The patch of DEK that this three-helix minibinder covers has two characters. A greasy strip runs along the target's helices, and around it sit lysines, a glutamate and a loop with exposed backbone. DEK is a chromatin-associated protein, here in a version from flowering plants. Everything below, structures and outcomes alike, was computed by a structure prediction model, and no experiment has tested it.

Target sequence: MEAEAEAEAARKAEEGIEEKILGALRARVSDFKEQADSITLENVRRTLEKDLGMNAYALDAHKRFIKQSLEQV

Starting binder sequence: NNEEEEEEEEEAAEEEEEAEDAEIRIIMLAYRLIDLFKEGKITEGQVTIIFFDFLERIKARFSEEEREKLEKLAKRLAKRLLKEAQ

Co-folded model of the target and the binder:
Amino acid sequence: MEAEAEAEAARKAEEGIEEKILGALRARVSDFKEQADSITLENVRRTLEKDLGMNAYALDAHKRFIKQSLEQV
Amino acid sequence: NNEEEEEEEEEAAEEEEEAEDAEIRIIMLAYRLIDLFKEGKITEGQVTIIFFDFLERIKARFSEEEREKLEKLAKRLAKRLLKEAQ
Repeated sequence: MEAEAEAEAARKAEEGIEEKILGALRARVSDFKEQADSITLENVRRTLEKDLGMNAYALDAHKRFIKQSLEQV
Repeated sequence: NNEEEEEEEEEAAEEEEEAEDAEIRIIMLAYRLIDLFKEGKITEGQVTIIFFDFLERIKARFSEEEREKLEKLAKRLAKRLLKEAQ
């Protein structure tokens, strides 16, 4: 069934993006810690987009995941 | 007045963004303070004093509802980071 295959491909793509976000976030956490007095969630997203080679605003759809990930790193 | 309704929606959205930014800053401060503690640059007592002094200053800008959210976050962070410091 092609609908089931498309659903599975979408789940795998989402998991792949989340792992890329976590990896980029961990690579940047030291920089973010140094900016603690001025950092914004928007700054975090814009920075990760550049590191991942994504279009501007692409990570706004993942805002909640990024915020949750920052609490756990 | 329609303009007043639009201003209220913008202010609510801006306050929510500011609250999310405050949460991120509290998280990053907690991590930095634990790093300084592990490096031997500050004591556990100083971690506590600096963290909660910052929390109190940040809370002053927000409503009671947002302050409660920030306090819950601070409690979660304190529990996890105390485990890390041990």

The binder's long first helix does most of the work. In the starting model, its Met28 sits against the target's Phe32, Lys33, Ala36 and Leu70, while its Arg25 reaches the loop at Ala36, Ser38 and Ile39. Binder acids face target lysines, and the third helix brings arginines to the target's Glu71. This starting design was the first baseline.

The first mutant carried p.Arg25Asp and p.Tyr31Trp, both on helix 1. Arg25 packed against the target's Ala36, Ser38 and Ile39 and hydrogen-bonded to the backbone of Ile39. Tyr31 lay against Lys33 and Val73 and bonded to the backbone of Leu70 and Glu71. The pair was predicted to be severely damaging, and the baseline stood. The model reached no trustworthy binding arrangement, so there were no new contacts to read. Swapping a positive side chain for a negative one may have contributed, but the two mutations cannot be separated.

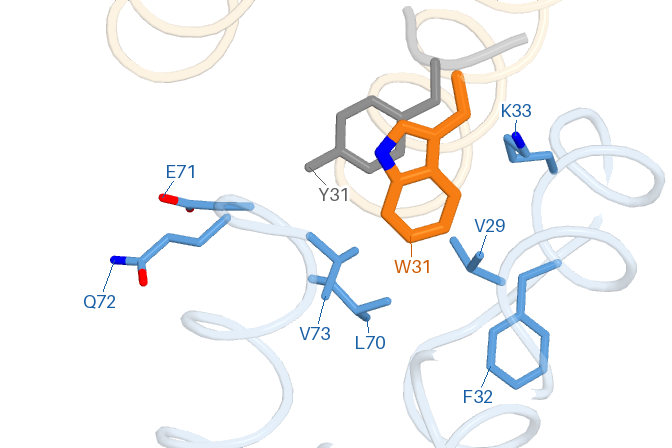
p.Tyr31Trp laid onto the earlier pose, with the old side chain gray, the new one orange and the target's Val29, Phe32, Lys33, Leu70, Glu71, Gln72 and Val73 blue. Dashes in these pictures mark polar contacts in a single prediction; the text goes by what most predictions agree on, which may be fewer bonds.

Next came p.Arg25Ser alone, at the same loop-facing position. It greatly underperformed the baseline in silico, which was kept. Again the model could not place the binder with confidence. Serine is short and uncharged, so it probably could not replace arginine's reach across the loop.

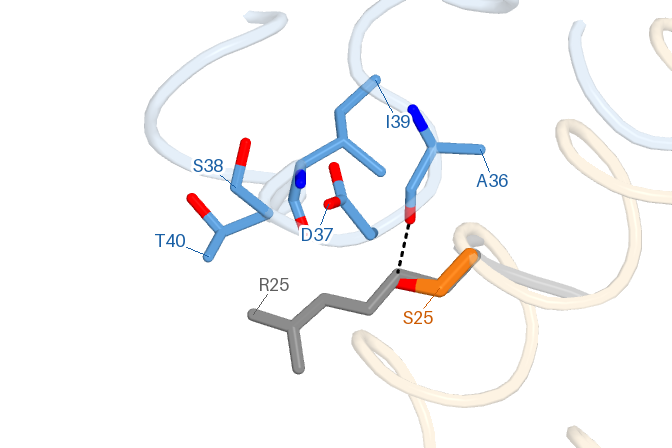
p.Arg25Ser beside the target's Ala36, Asp37, Ser38, Ile39 and Thr40.

The third mutant tested p.Asp35Gly, further along helix 1, where Asp35 formed a salt bridge with the target's Lys33. The mutation was predicted to be tolerated, with no real change either way, and the baseline was retained. Glycine has no side chain to offer and made no lasting contact. That suggests this salt bridge added little to the predicted binding.

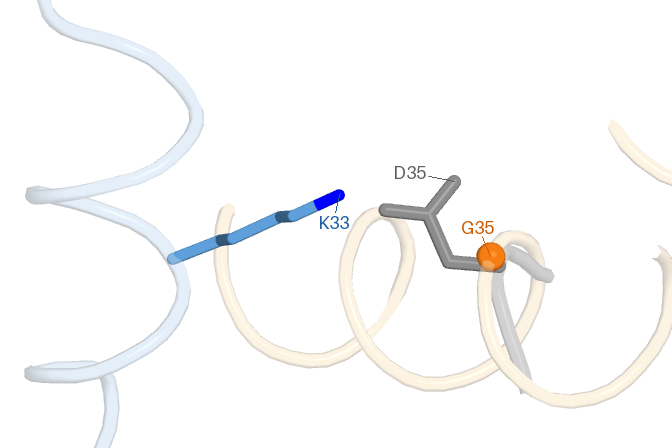
p.Asp35Gly near the target's Lys33.

Another mutant combined p.Arg25Glu with p.Leu73Ile. Leu73, on helix 3, packed against the target's Glu71, and Arg25 held the loop as before. The combination was predicted to destabilize the complex strongly, leaving the baseline unchanged. No reliable pose emerged. Leucine to isoleucine is a gentle change of shape, whereas arginine to glutamate reverses a charge, so the latter is the likelier culprit, though the pair does not prove it.

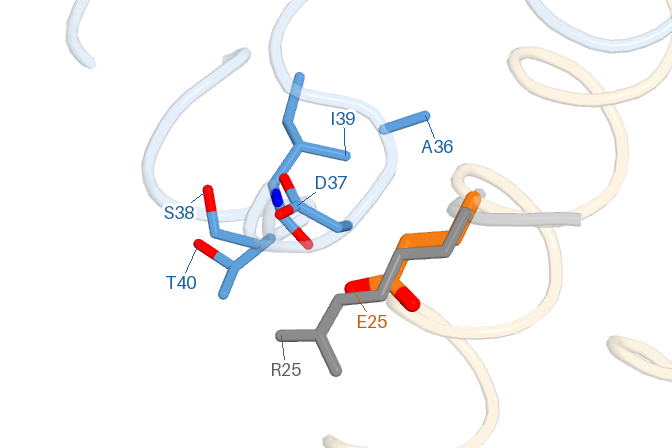
p.Arg25Glu laid onto the earlier pose, beside the target's Ala36, Asp37, Ser38, Ile39 and Thr40.

p.Met28Gln then probed the greasy centre of helix 1, where Met28 packed on the target's Phe32, Lys33, Ala36 and Leu70. This mutant fell far behind the baseline in silico and was dropped. The model lost confidence in the whole arrangement. Glutamine is similar in length to methionine but polar, and burying its amide against a hydrophobic patch is probably costly.

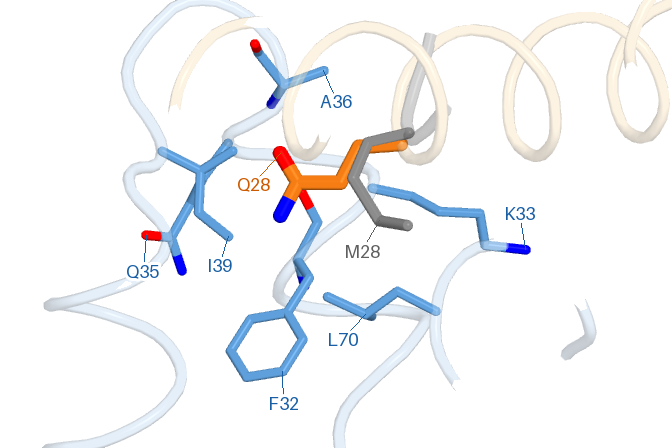
p.Met28Gln laid onto the earlier pose, beside the target's Phe32, Lys33, Gln35, Ala36, Ile39 and Leu70.

p.Asp21His changed a residue nearer the start of the helix's contact region. Asp21 touched the target's Thr40 and hydrogen-bonded to the backbone of Leu41. The replacement was predicted to be highly damaging, so aspartate stayed in the baseline. With no dependable pose, the fate of those contacts is unknown. Histidine is bulkier and lacks aspartate's negative charge, either of which could make it a poor substitute here.

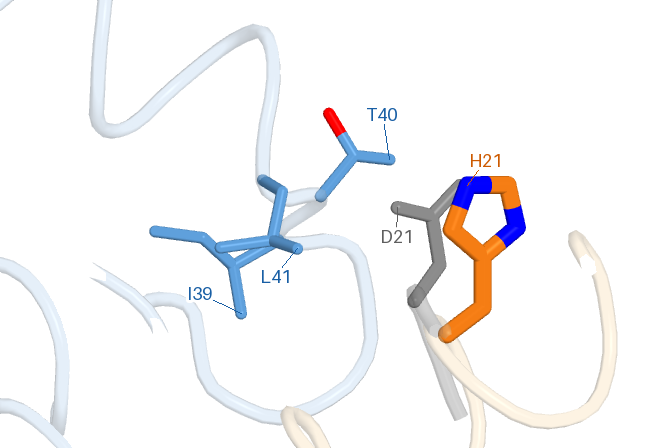
p.Asp21His beside the target's Ile39, Thr40 and Leu41.

The p.Glu23Pro mutant altered a residue that formed a salt bridge with the target's Lys67 while lying close to the like-charged Glu71. It was predicted to destabilize the complex markedly, and the baseline held. Pro23 made no steady contact. Elsewhere, Glu20 lost its salt bridge with Lys63, Arg25 its packing on Ala36, and Tyr31 its bond to the backbone of Leu70; binder Glu17 now paired with the target's Arg45. Proline disrupts helices, which probably explains why the damage spread.

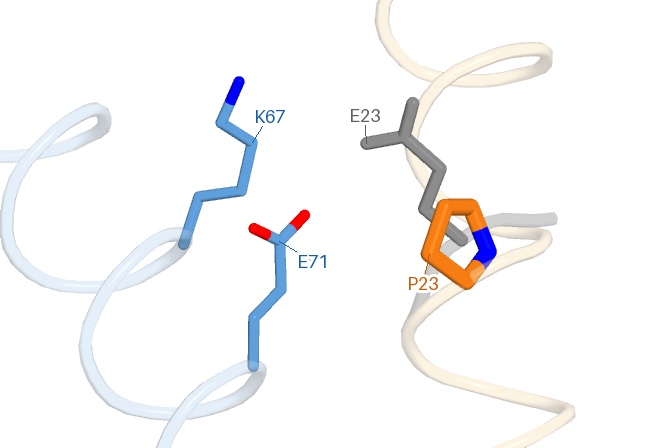
p.Glu23Pro near the target's Lys67 and Glu71.

Position 25 returned in a mutant with p.Arg25Phe and p.Arg80His. Arg80, on helix 3, hydrogen-bonded to the backbone of the target's Glu71, while Arg25 gripped the loop. Together they were predicted to be heavily damaging, and neither was adopted. No pose was convincing enough to interpret. Phenylalanine offers bulk without arginine's charge or hydrogen-bonding ability, a plausible handicap, but the histidine may share the blame.

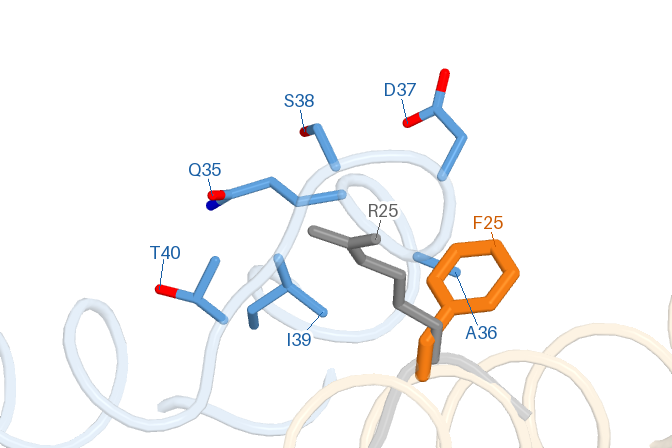
p.Arg25Phe laid onto the earlier pose, beside the target's Gln35, Ala36, Asp37, Ser38, Ile39 and Thr40.

A broader mutant joined p.Ile24Ser, p.Arg25Lys, p.Leu29Ala and p.Arg76Ala. Ile24 packed on the target's Leu41, Lys67 and Leu70; Arg25 held the loop; Leu29 only grazed Ala36; and Arg76, on helix 3, formed a salt bridge with Glu71. The set trailed the baseline by a wide margin in silico and was discarded. The model gave no credible pose. Several greasy or charged contacts were trimmed at once, so no single mutation can be blamed.

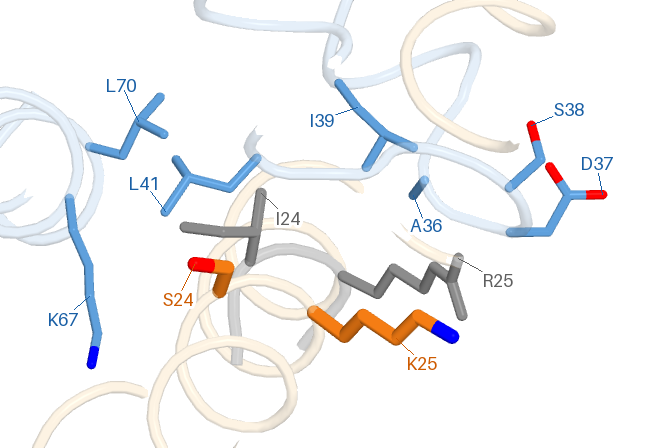
p.Ile24Ser and p.Arg25Lys laid onto the earlier pose, beside the target's Ala36, Asp37, Ser38, Ile39, Leu41, Lys67 and Leu70.

The next mutant paired p.Ile24Val with p.Tyr31Lys. Ile24 packed on the target's Leu41, Lys67 and Leu70, and Tyr31 on Lys33 and Val73, with bonds to the backbone of Leu70 and Glu71. The pair was predicted to be advantageous, and both mutations entered the baseline. Val24 kept Leu41 and Leu70. Lys31 packed on Lys33 and Glu71 and bonded to the backbone of Leu70, Glu71 and Val73, while Arg80 gained a salt bridge with Glu71. Lysine's positive charge probably suits the neighbourhood of Glu71, though the pair shares the credit.

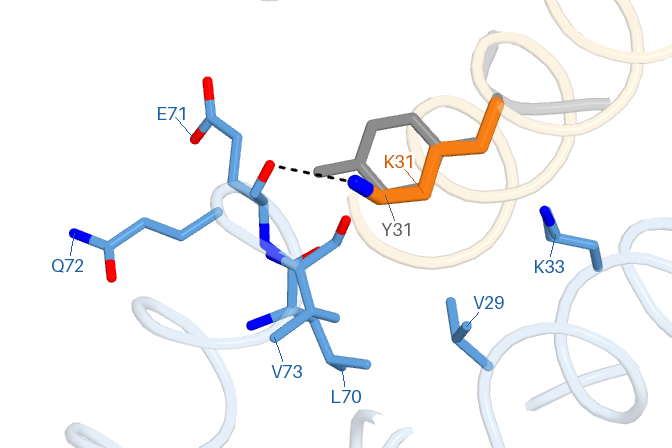
p.Tyr31Lys beside the target's Val29, Lys33, Leu70, Glu71, Gln72 and Val73.

On that new baseline, p.Asp35Trp was combined with p.Arg76Thr. Asp35 bridged to the target's Lys33 and Arg76 to Glu71. The mutant underperformed in silico, clearly though not drastically, and was set aside. Trp35 only brushed Lys33, Thr76 made no steady contact, and Arg80 lost its salt bridge with Glu71. Threonine carries no charge to answer Glu71, which may account for part of the loss.

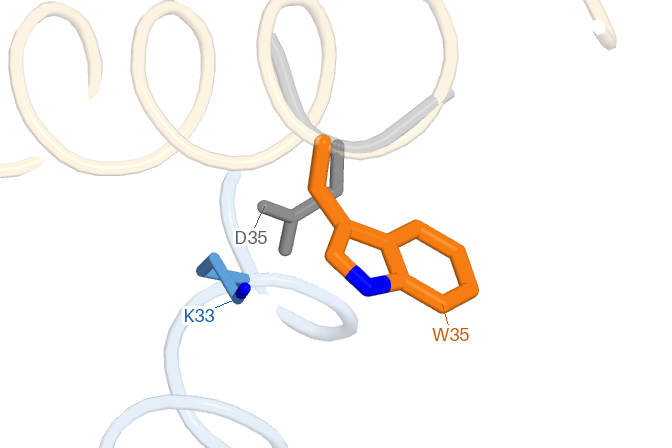
p.Asp35Trp near the target's Lys33.

p.Leu29Met followed, on helix 1, where Leu29 had merely skimmed the target's Ala36. It was predicted to stabilize the complex, and Met29 joined the baseline. The new side chain packed properly on Ala36. Arg25 gained a bond to the backbone of Ser38 and Leu77 packed on Glu71, though Lys31 lost its bond to the backbone of Leu70. Methionine is long, flexible and greasy, which probably helped it reach Ala36.

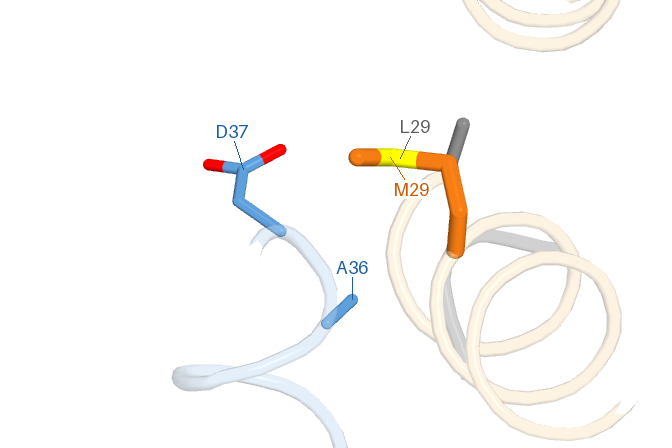
p.Leu29Met beside the target's Ala36 and Asp37.

Four mutations then came together: p.Glu23Gln on helix 1, and p.Glu66His, p.Leu77Ile and p.Ala78Leu on helix 3. Glu23 packed on and bridged to the target's Lys67, Leu77 packed on Glu71, and the other two touched nothing steadily. The mutant outperformed the baseline in silico, and all four were carried forward. Gln23 swapped the salt bridge for a hydrogen bond to Lys67, Ile77 stayed on Glu71, and His66 and Leu78 remained out of contact. These modest changes do not explain the gain, nor show which mutation produced it.

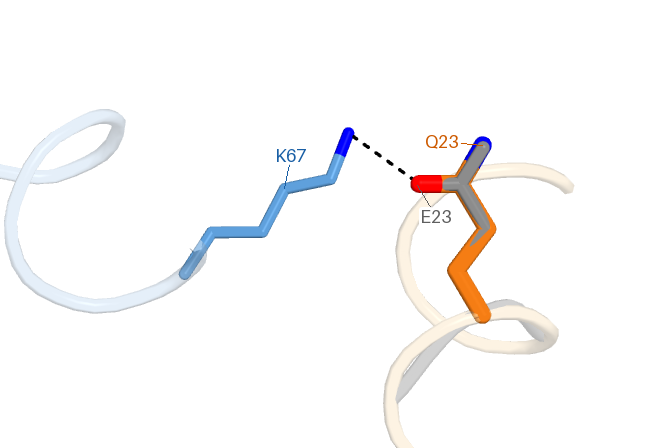
p.Glu23Gln near the target's Lys67.

Against this improved baseline, p.Arg25Ser was revisited alongside p.Arg76Asn. Arg25 still held the Ala36 to Ile39 loop, and Arg76 still bridged to Glu71. The pair was predicted to be damaging, so both arginines stayed. Ser25 hydrogen-bonded to the backbone of Ala36 and Ile39 but lost the broader packing; Asn76 made no steady contact, and Arg80's salt bridge with Glu71 vanished. Losing positive charge near Glu71 is a likely contributor, but the two effects remain entangled.

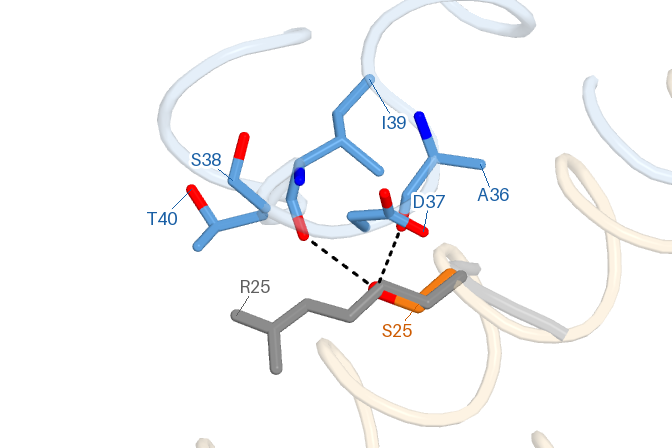
p.Arg25Ser beside the target's Ala36, Asp37, Ser38, Ile39 and Thr40.

p.Arg25His asked the same position a narrower question, replacing only the arginine on the loop. It was predicted to destabilize the complex greatly, and the baseline did not move. His25 still packed on the target's Ala36 and Ile39 and kept a bond to the backbone of Ile39, losing only Ser38. So small a loss does not account for so large a drop.

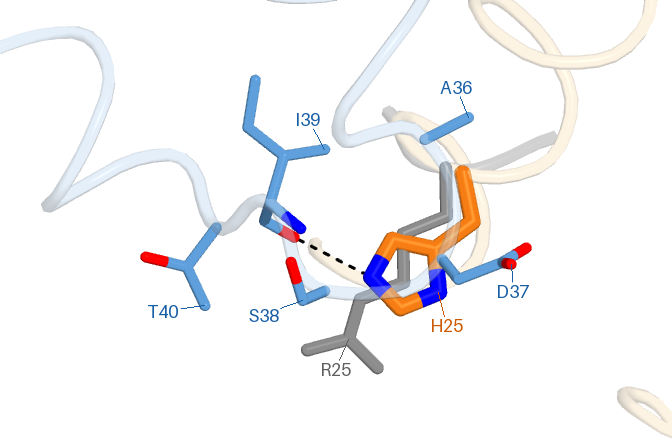
p.Arg25His beside the target's Ala36, Asp37, Ser38, Ile39 and Thr40.

Another four-part mutant held p.Glu4Asn, p.Glu5Gly, p.Met28Leu and p.Lys31Gly. The two glutamates, near the start of helix 1, touched nothing. Met28 covered the target's Phe32, Lys33, Ala36 and Leu70, and Lys31 packed on Lys33 and Glu71 and bonded to the latter's backbone. The set was predicted to be neutral overall, and the baseline was kept. Leu28 held all but Leu70, while Gly31 scarcely met Lys33. Leucine is also greasy, which probably explains why the central patch coped.

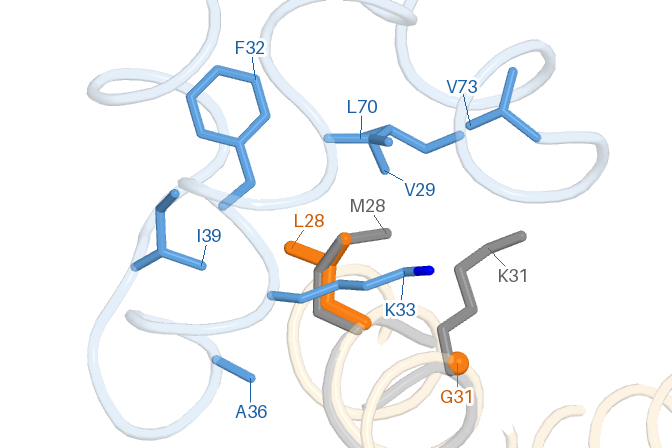
p.Met28Leu and p.Lys31Gly beside the target's Val29, Phe32, Lys33, Ala36, Ile39, Leu70 and Val73.

The mutant after that combined p.Lys31Phe, p.Asp35Phe, p.Phe54Tyr and p.Arg80Ala. Lys31 and Arg80 both engaged the target's Glu71, Asp35 bridged to Lys33, and Phe54, on helix 2, just grazed Ala36 and Asp37. The combination was predicted to be profoundly damaging and was rejected. No pose could be trusted. Two positive charges near Glu71 disappeared together, a reasonable suspect, though four simultaneous changes prevent a firm verdict.

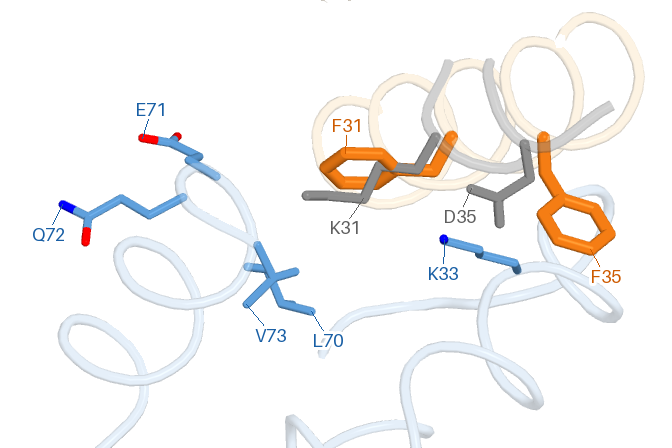
p.Lys31Phe and p.Asp35Phe beside the target's Lys33, Leu70, Glu71, Gln72 and Val73.

The best design overall was therefore the baseline carrying p.Glu23Gln, p.Ile24Val, p.Leu29Met, p.Tyr31Lys, p.Glu66His, p.Leu77Ile and p.Ala78Leu, predicted to be far better than the start.

Final binder sequence: NNEEEEEEEEEAAEEEEEAEDAQVRIIMMAKRLIDLFKEGKITEGQVTIIFFDFLERIKARFSEEHREKLEKLAKRILKRLLKEAQ

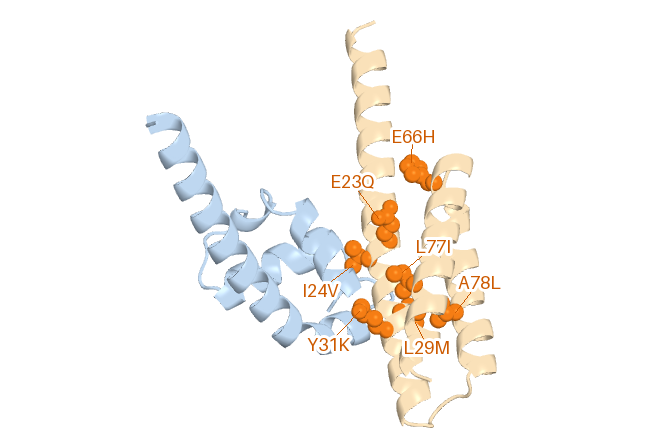
The whole final complex, with the target pale blue, the binder pale orange and the side chains that differ from the start shown as orange spheres.

What does this target want from a binder? The predictions favor a first helix with a greasy face: methionine at 28, where leucine was tolerated within a group but glutamine failed alone, and small or flexible hydrophobics at 24 and 29 to meet Leu41, Leu70 and Ala36. They favor arginine at 25 above all. Every substitute tried there lost ground, and serine and histidine did so on their own, although the contacts do not fully say why. Aspartate at 21 suits the loop around Thr40 and Leu41 better than histidine. At 23, a side chain that can engage Lys67 without breaking the helix looks sensible, and proline is best avoided.

Around Glu71, positive charge is the safer choice. Mutants lacking Arg76 or Arg80 always fell behind, but always with other mutations present. Lysine at 31 arrived in a favorable pair, yet glycine there was later tolerated in a group, so it looks helpful rather than essential. Asp35 seems dispensable, since glycine matched it, but that is no invitation to put a large aromatic there: both attempts came in mutants that lost ground.